# A nanobody against a sulfurtransferase: review of the interface

A lone tryptophan, set on a helix among aspartates and arginines, marked this site on a sulfurtransferase from Gammaproteobacteria. Every structure and every verdict on binding here came from computation rather than measurement.

Target sequence: MLTADPLRRDSEGYLFDPEQWSETVAEAMAREADLTLSDDHWNVLRFMRRHLASEGVAPDVRHVVDFLVAQGELDKKRAKEHLFKLFPYGYMQQACKIAGFQRPRAWSTG

Starting nanobody (VHH): QVQLVESGGGLVQAEGSLRLSCLVSGDISDNADMGWYRQAPGKQREFVARIFFRGSTKYADSVRGRFTISKDNSKKTLYLQMGSLQPEDTAVYYCRLEDIRPYWGQGTQVTVSS

Folding the sequences together gives this model.
């Protein structure tokens, strides 16, 4: 039975419903990893959400790196370093969770 | 359809000031990031300044302390206040908006005479 917590998450911490995501949810999820979301974090997270909305699928790490390079401040090497500094526990385990994506590679039942 | 229209460019003496404007029209999110880029004759387009939707800013080293990026969401207008202008600031200045995809204006010429 769920408590008064409005957020439903699977056993690994991913949202069941990406449509329940909000910036407040993202901040709460980040705090669980002792992470305070800076403008640089939001630059990435907002791109990830825009990509999901426009393409219908979550971006992979290559999409995020290309986005950072396209913004004109970083080359590819520095964009990768930047992303690692923002999400040191990994794109899948940290960034995708905070962005409110469902667990990747869900088990097949059929 | 998203359109970006730059204005405010012109000829100015060294050490002078100019303010560029970029009027945004069309169906965009209120929380898009925006920025200014420039292209000098014979050079590649380079980053000048960015303002994030939450209000923080970044600047290229060459303009830090001299230029200020700002926006007015009610007017859908991005600004670049340029002070202490030097001849090497001569370029076409472009407004860029980062929404679902990047959008560019057609540019406005800034010429700084020595």
């Amino acid at each position: 039975m769920l408590t008064a917590d409005p957020l439903r998450r699977d056993s690994e911490g991913y949202l069941f419903d990406p449509e329940q995501w909000s910036e407040t949810v993202a901040e709460a999820m980040a705090r669980e990893a002792d992470l305070t979301l800076s403008d640089d974090h939001w630059n990435v997270l907002r791109f990830m959400r825009r990509h999901l909305a426009s393409e219908g699928v979550a971006p992979d790490v290559r999409h995020v790196v290309d986005f950072l390079v396209a913004q004109g401040e970083l080359d590819k090497k520095r964009a990768k370093e930047h992303l690692f500094k923002l999400f040191p526990y990994g794109y899948m385990q940290q960034a995708c969770k905070i962005a409110g994506f469902q667990r990747p590679r869900a088990w097949s039942t059929g | 359809q998203v359109q970006l229209v730059e204005s405010g460019g012109g000829l100015v003496q060294a050490e002078g000031s100019l303010r560029l404007s970029c009027l945004v029209s069309g169906d965009i999110s209120d929380n898009a990031d925006m920025g200014w880029y420039r292209q000098a004759p014979g050079k590649q387009r380079e980053f000048v300044a960015r303002i994030f939707f939450r209000g923080s800013t970044k600047y290229a080293d060459s303009v830090r302390g001299r230029f200020t990026i700002s926006k007015d969401n009610s007017k859908k207008t991005l600004y670049l206040q340029m002070g202490s202008l030097q001849p090497e600031d001569t370029a076409v200045y472009y407004c860029r908006l980062e929404d679902i995809r990047p959008y560019w204006g057609q540019g406005t010429q800034v010429t700084v005479s020595s």

Residues were numbered sequentially along each chain, not by an antibody scheme. Each design was made from the current lead, initially the starting nanobody, and compared with it.

## CDR3 and the CDR2 face

D99Y, in CDR3, left predicted affinity about the same. The aspartate had hydrogen-bonded to target R50 through its backbone, which may explain why the side chain could be exchanged. The variant's placement was uncertain, however, and it was not carried forward.

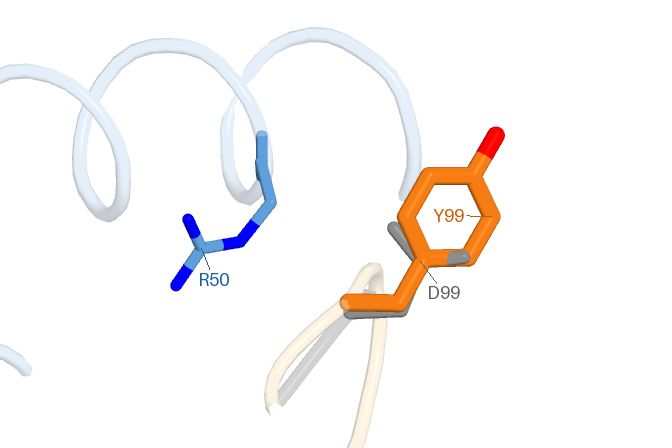
D99Y beside target R50, with the old side chain in gray, the new one in orange and target residues in blue. Here and below, any dashes link polar atoms that lie close in one sampled model; only those that persist from model to model count as bonds in the text.

S56N, in CDR2, was predicted to be harmful. Serine had formed a hydrogen bond with target D39. Asparagine can also donate such a bond, but this design yielded no reliable pose, so the contacts did not explain the loss.

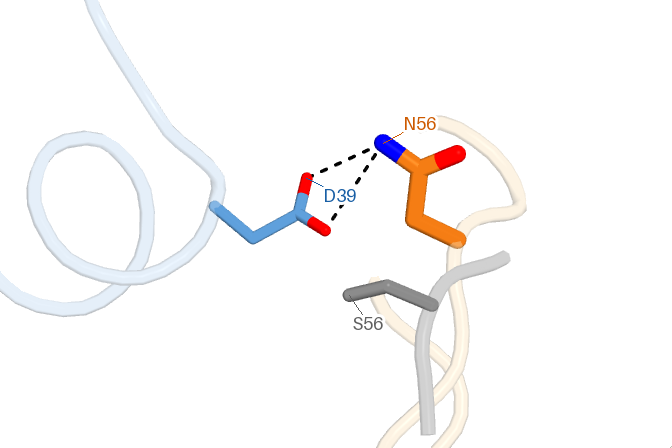
S56N shown with target D39.

With R50G in CDR2 and D99N in CDR3, the modelled interface deteriorated. Binder R50 had rested against target Q71 and formed a salt bridge with target E73, while binder D99 had made its backbone bond to the target's own R50. The new arrangement was unresolved. Losing the arginine was a plausible cause, though neither substitution was tried alone.

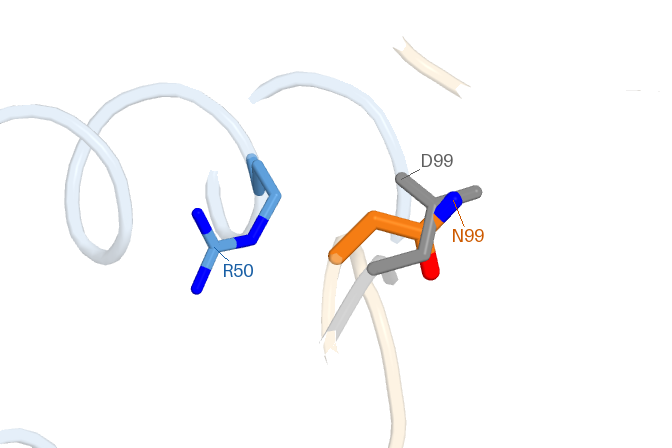
D99N near target R50, with the variant laid onto the earlier pose.

F52T was expected to reduce affinity. This CDR2 phenylalanine had lain against the helical target residues D39 and N43. The variant could not be placed with confidence, but a small, branched threonine probably covered less of that surface than the ring had.

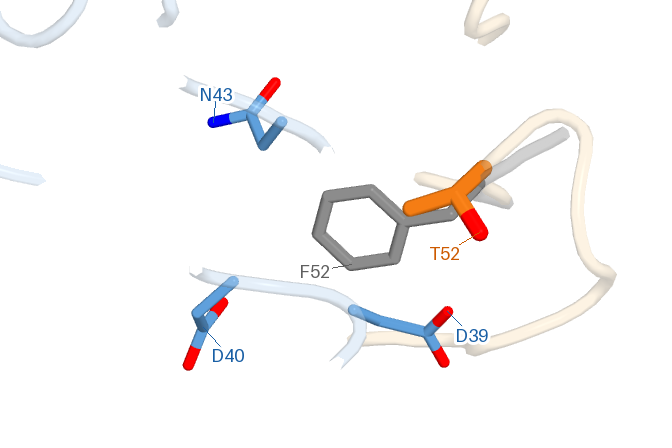
F52T superimposed on the earlier pose, with target D39, D40 and N43.

Predicted affinity decreased with R54M, also in CDR2. The arginine had formed salt bridges with target E23 and E27. Methionine keeps much of the length but carries no charge, which suggested that reach alone was insufficient, although its own contacts remained uncertain.

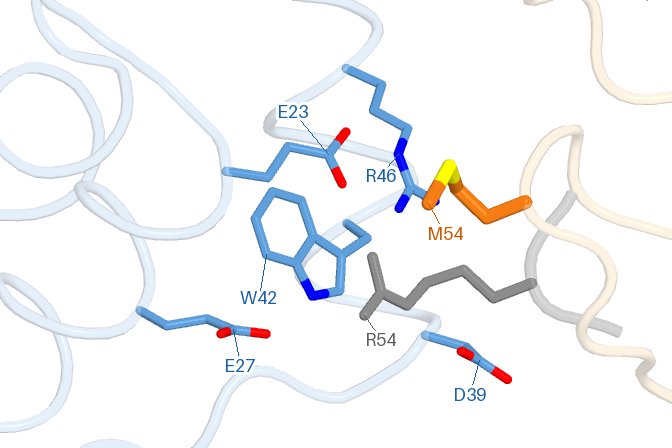
R54M with target E23, E27, D39, W42 and R46.

R50E was predicted to destabilize the complex. It reversed the charge of the binder residue that had leaned on target Q71 and paired with target E73. No dependable pose emerged, but exchanging that attraction for likely repulsion between glutamates would fit the result.

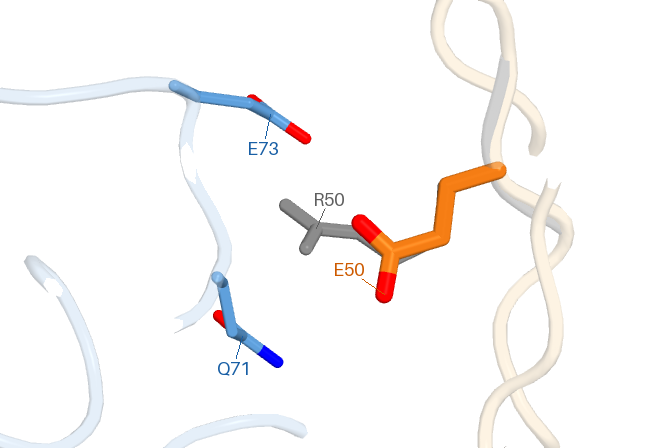
Binder R50E overlaid on the earlier pose, beside target Q71 and E73.

The modelled interface deteriorated with R54F. A phenyl ring offers bulk but cannot reproduce the arginine's salt bridges to target E23 and E27. Where the ring would settle was unclear, and any packing it offered apparently failed to compensate.

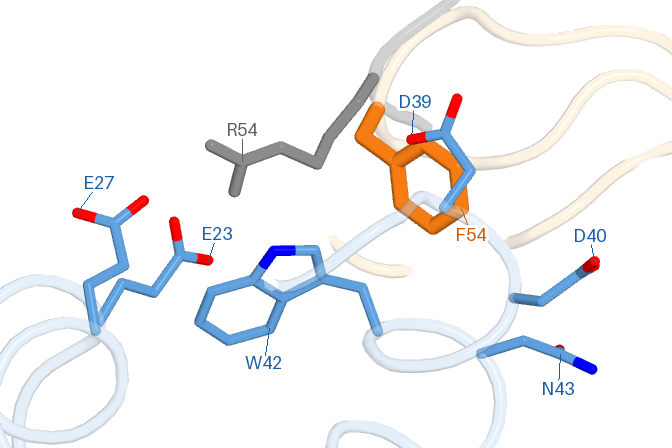
R54F laid onto the earlier pose among target E23, E27, D39, D40, W42 and N43.

R54L was expected to reduce affinity as well. It removed the same pairing with the target glutamates and gave no trustworthy pose. Flexible, aromatic and branched hydrophobic residues had now all fared worse here, pointing to the arginine's charged, hydrogen-bonding tip as the useful feature.

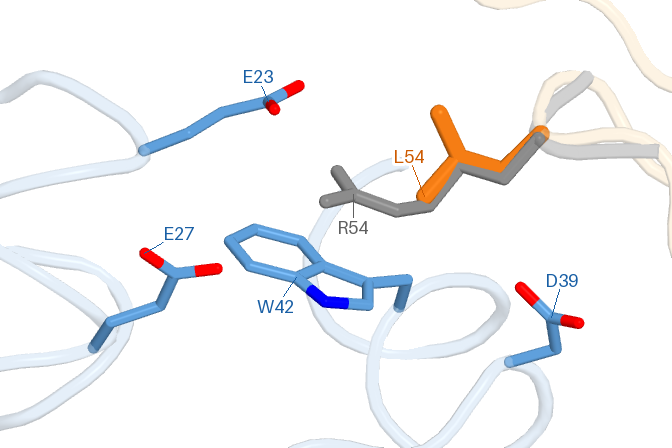
R54L on the earlier pose, with target E23, E27, D39 and W42.

## Contacts with the target helices

E98Y, in CDR3, was predicted to be harmful. The glutamate had sat against target F67. An aromatic residue might seem a natural partner for that ring, but the design could not be positioned reliably, and the old contact alone did not account for the outcome.

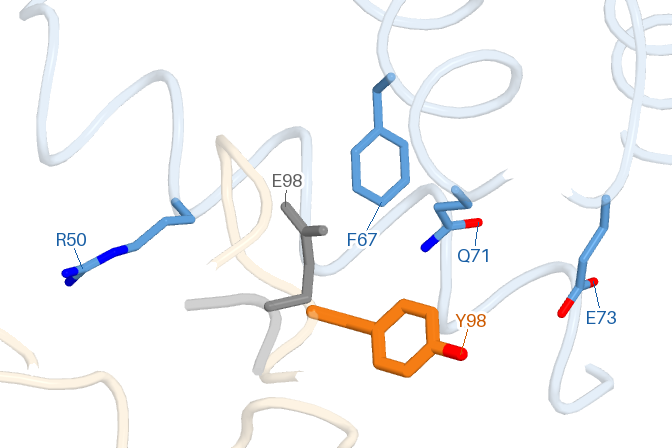
E98Y with target R50, F67, Q71 and E73.

When F52P and D99W were combined, predicted affinity decreased. Binder F52 had covered target D39 and N43, and the backbone of binder D99 had bonded to target R50. Their replacements' contacts were undetermined. Proline removed the ring and may have strained CDR2, but its effect could not be separated from that of the bulky tryptophan.

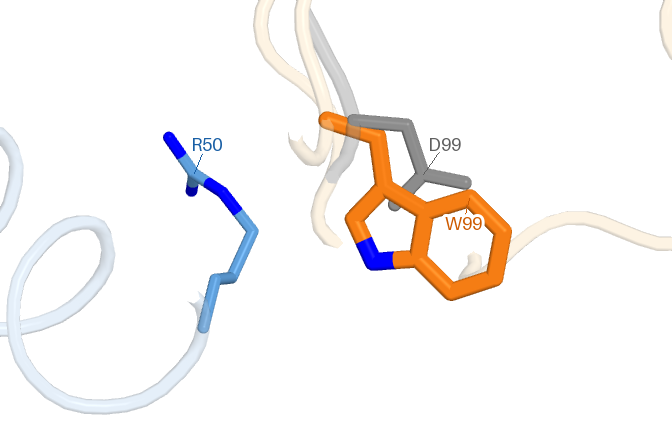
D99W beside target R50, with the variant superimposed on the earlier pose.

R96N, at the base of CDR3, was predicted to destabilize the complex. The arginine had hydrogen-bonded to the backbone of target A70. The much shorter asparagine may have been unable to span that distance, though the model was too uncertain to show it.

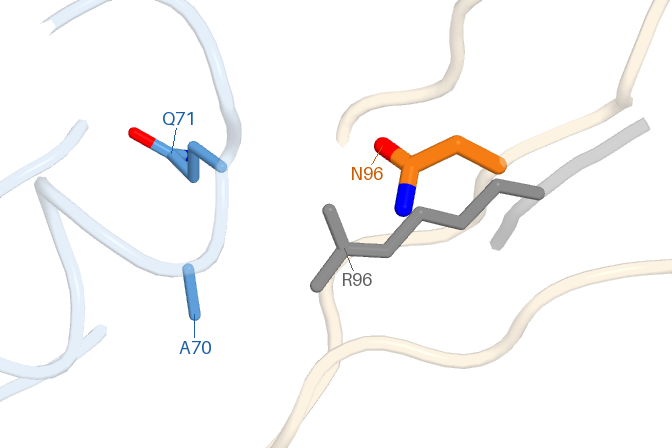
R96N with target A70 and Q71.

S56I caused the modelled interface to deteriorate. Isoleucine has no side-chain donor to replace the serine's hydrogen bond to target D39. No convincing pose was found, but a hydrocarbon group would presumably be a poor neighbour for that carboxylate. The starting nanobody remained the current lead.

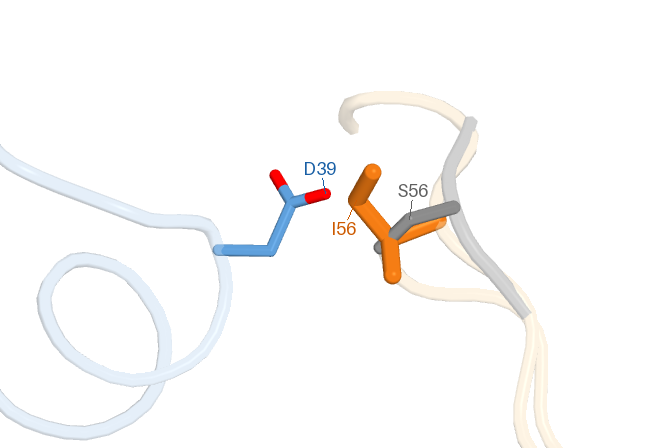
S56I overlaid on the earlier pose next to target D39.

## CDR1 and its CDR2 neighbours

N31L, in CDR1, was expected to enhance affinity greatly, and this design became the current lead. The asparagine had lain against target R46 and hydrogen-bonded to it through both backbone and side chain. Leucine, by contrast, kept no consistent contact with the target.

The gains appeared elsewhere. Binder D33 now nestled against target R46 and formed a salt bridge with target R50, while binder E98 gained a hydrogen bond to target Q71. Releasing the asparagine's hold may have let the nanobody settle into a more favorable position.

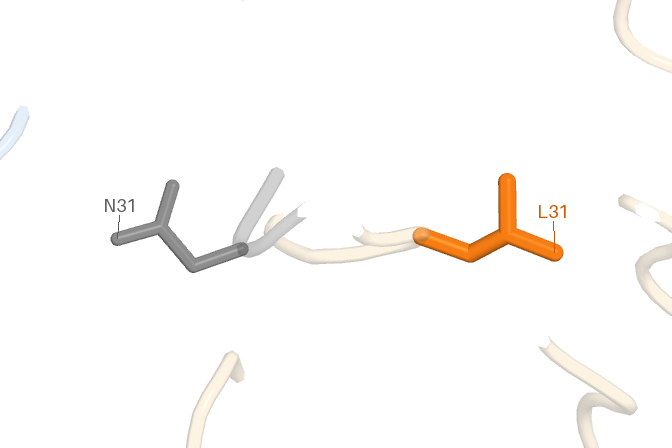
N31L with the old binder laid onto the new pose and no target residue near enough to draw.

Adding D33I and R54Q to the N31L design made predicted affinity decrease sharply. In the current lead, binder D33 had formed salt bridges with target R46 and R50. Binder R54 had taken new target partners, bonding to the L37 backbone, pairing with D39 and lying along W42. The variant had no credible pose. Each substitution removed a charge that complemented the target, so either or both could have been responsible.

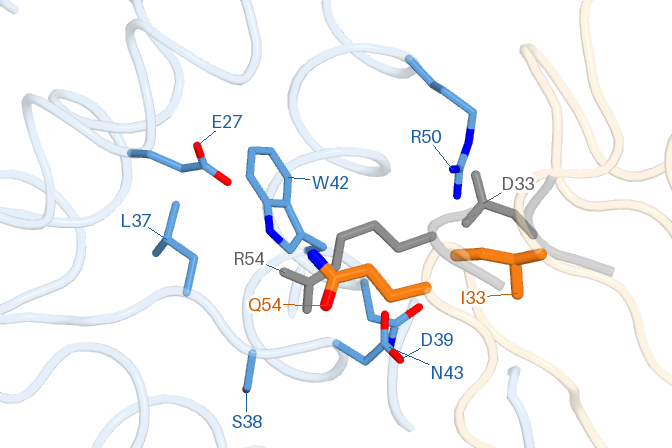
R54Q and D33I with target E27, L37, S38, D39, W42, N43 and R50.

F53Y, in CDR2, was predicted to be harmful. Tyrosine kept the phenylalanine's packing against target E23, W42 and R46 and added a hydrogen bond to E23. Elsewhere, binder E98 lost contact with target F67. The new bond may not have repaid that loss or the cost of drawing a hydroxyl out of water.

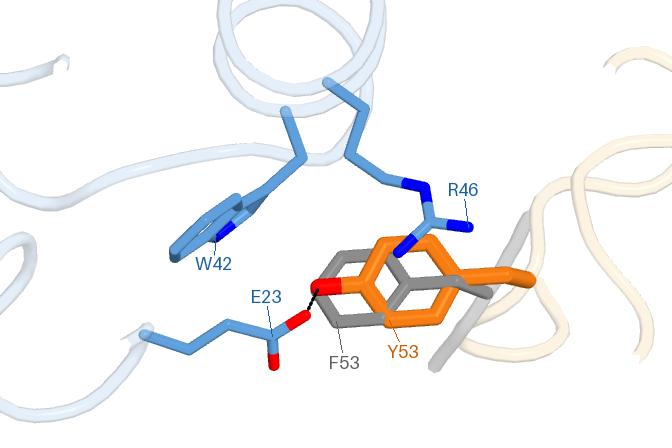
F53Y beside target E23, W42 and R46.

## CDR2 and the acidic surface

The modelled interface deteriorated severely with R50Y and F52A together. Binder R50 had supplied the salt bridge to target E73, and binder F52 had rested on target D39. Tyrosine lacks the charge and alanine lacks the ring, and the design could not be placed reliably. The result agreed with earlier losses at both positions without revealing which mattered more.

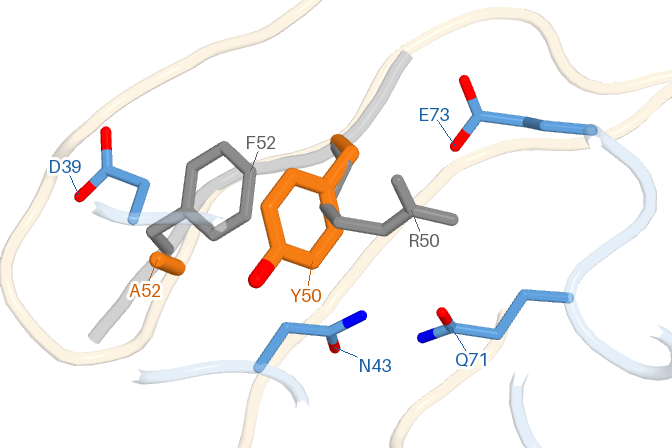
R50Y and F52A laid onto the earlier pose, with target D39, N43, Q71 and E73.

With S56N and K58R together, predicted affinity increased, and both joined N31L in the current lead. Binder N56 kept the serine's hydrogen bond to target D39 and also packed against that residue. At binder position 58, the lysine's salt bridge to target E73 gave way to an arginine salt bridge to target D40.

The pair thus engaged adjacent aspartates, a plausible source of the gain. S56N alone had been predicted to harm the starting nanobody, so its effect may have depended on K58R or on the pose that followed N31L. K58R might also have outweighed a continuing penalty, and neither substitution could be credited separately.

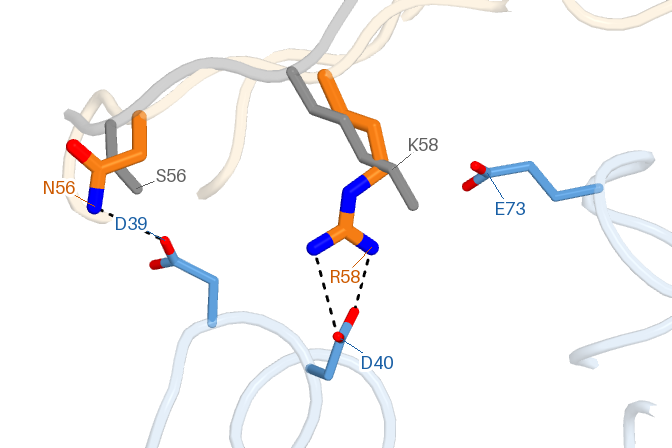
K58R and S56N with target D39, D40 and E73.

## Packing positions in CDR2 and CDR3

F53W with I100F was predicted to be harmless but no more helpful, so the current lead was kept. Binder W53 retained the phenylalanine's contacts with target W42 and R46 and also reached E23. In CDR3, F100 touched target S54, as isoleucine had, and extended to target E55. The larger side chains seemed to fit without net benefit, although opposing effects could have cancelled.

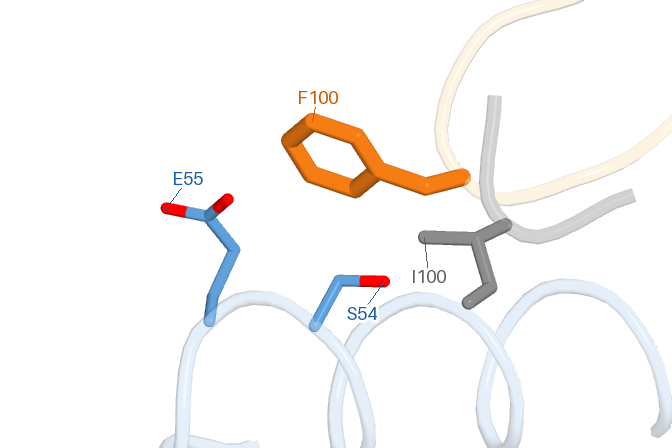
I100F beside target S54 and E55.

## The whole interface

The best design overall carried N31L, S56N and K58R. Its modelled interface was greatly improved over the start, though predicted with only moderate confidence.

Final sequence: QVQLVESGGGLVQAEGSLRLSCLVSGDISDLADMGWYRQAPGKQREFVARIFFRGNTRYADSVRGRFTISKDNSKKTLYLQMGSLQPEDTAVYYCRLEDIRPYWGQGTQVTVSS

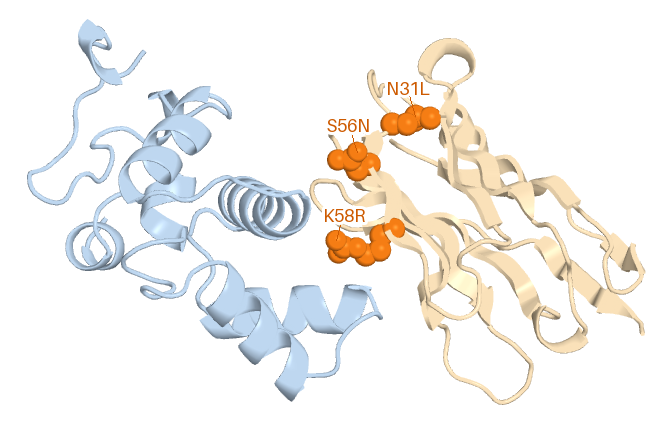
The final complex, with the target in pale blue, the binder in pale orange and side chains that differ from the start as orange spheres.

The predictions favored a positively charged CDR2 facing the target's acidic residues, with arginines at binder positions 50, 54 and 58 pairing with target E73, D39 and D40, respectively. Binder R50 and R54 also bonded to the target backbone at Q71 and L37. Position 56 suited a small hydrogen-bond donor for target D39, with asparagine favored only in the design that also carried L31 and R58. Phenylalanines at binder positions 52 and 53 provided packing, the first on target D39 and the second on target W42 and R46.

In CDR1, the models favored aspartate at position 33, opposite target R46 and R50, and leucine over asparagine at position 31, apparently for an indirect reason. Binder E98 and framework Y37 hydrogen-bonded to target Q71, while the binder's hydrophobic F47 and I100 lay against target E73 and S54.

The predictions argued against removing or reversing the complementary charges, shrinking binder F52, or placing isoleucine at position 56 or tyrosine at 53 or 98. Shortening binder R96 was also disfavored, although it was not among the final contacts. Added bulk or an extra hydrogen bond was not in itself enough to raise predicted affinity.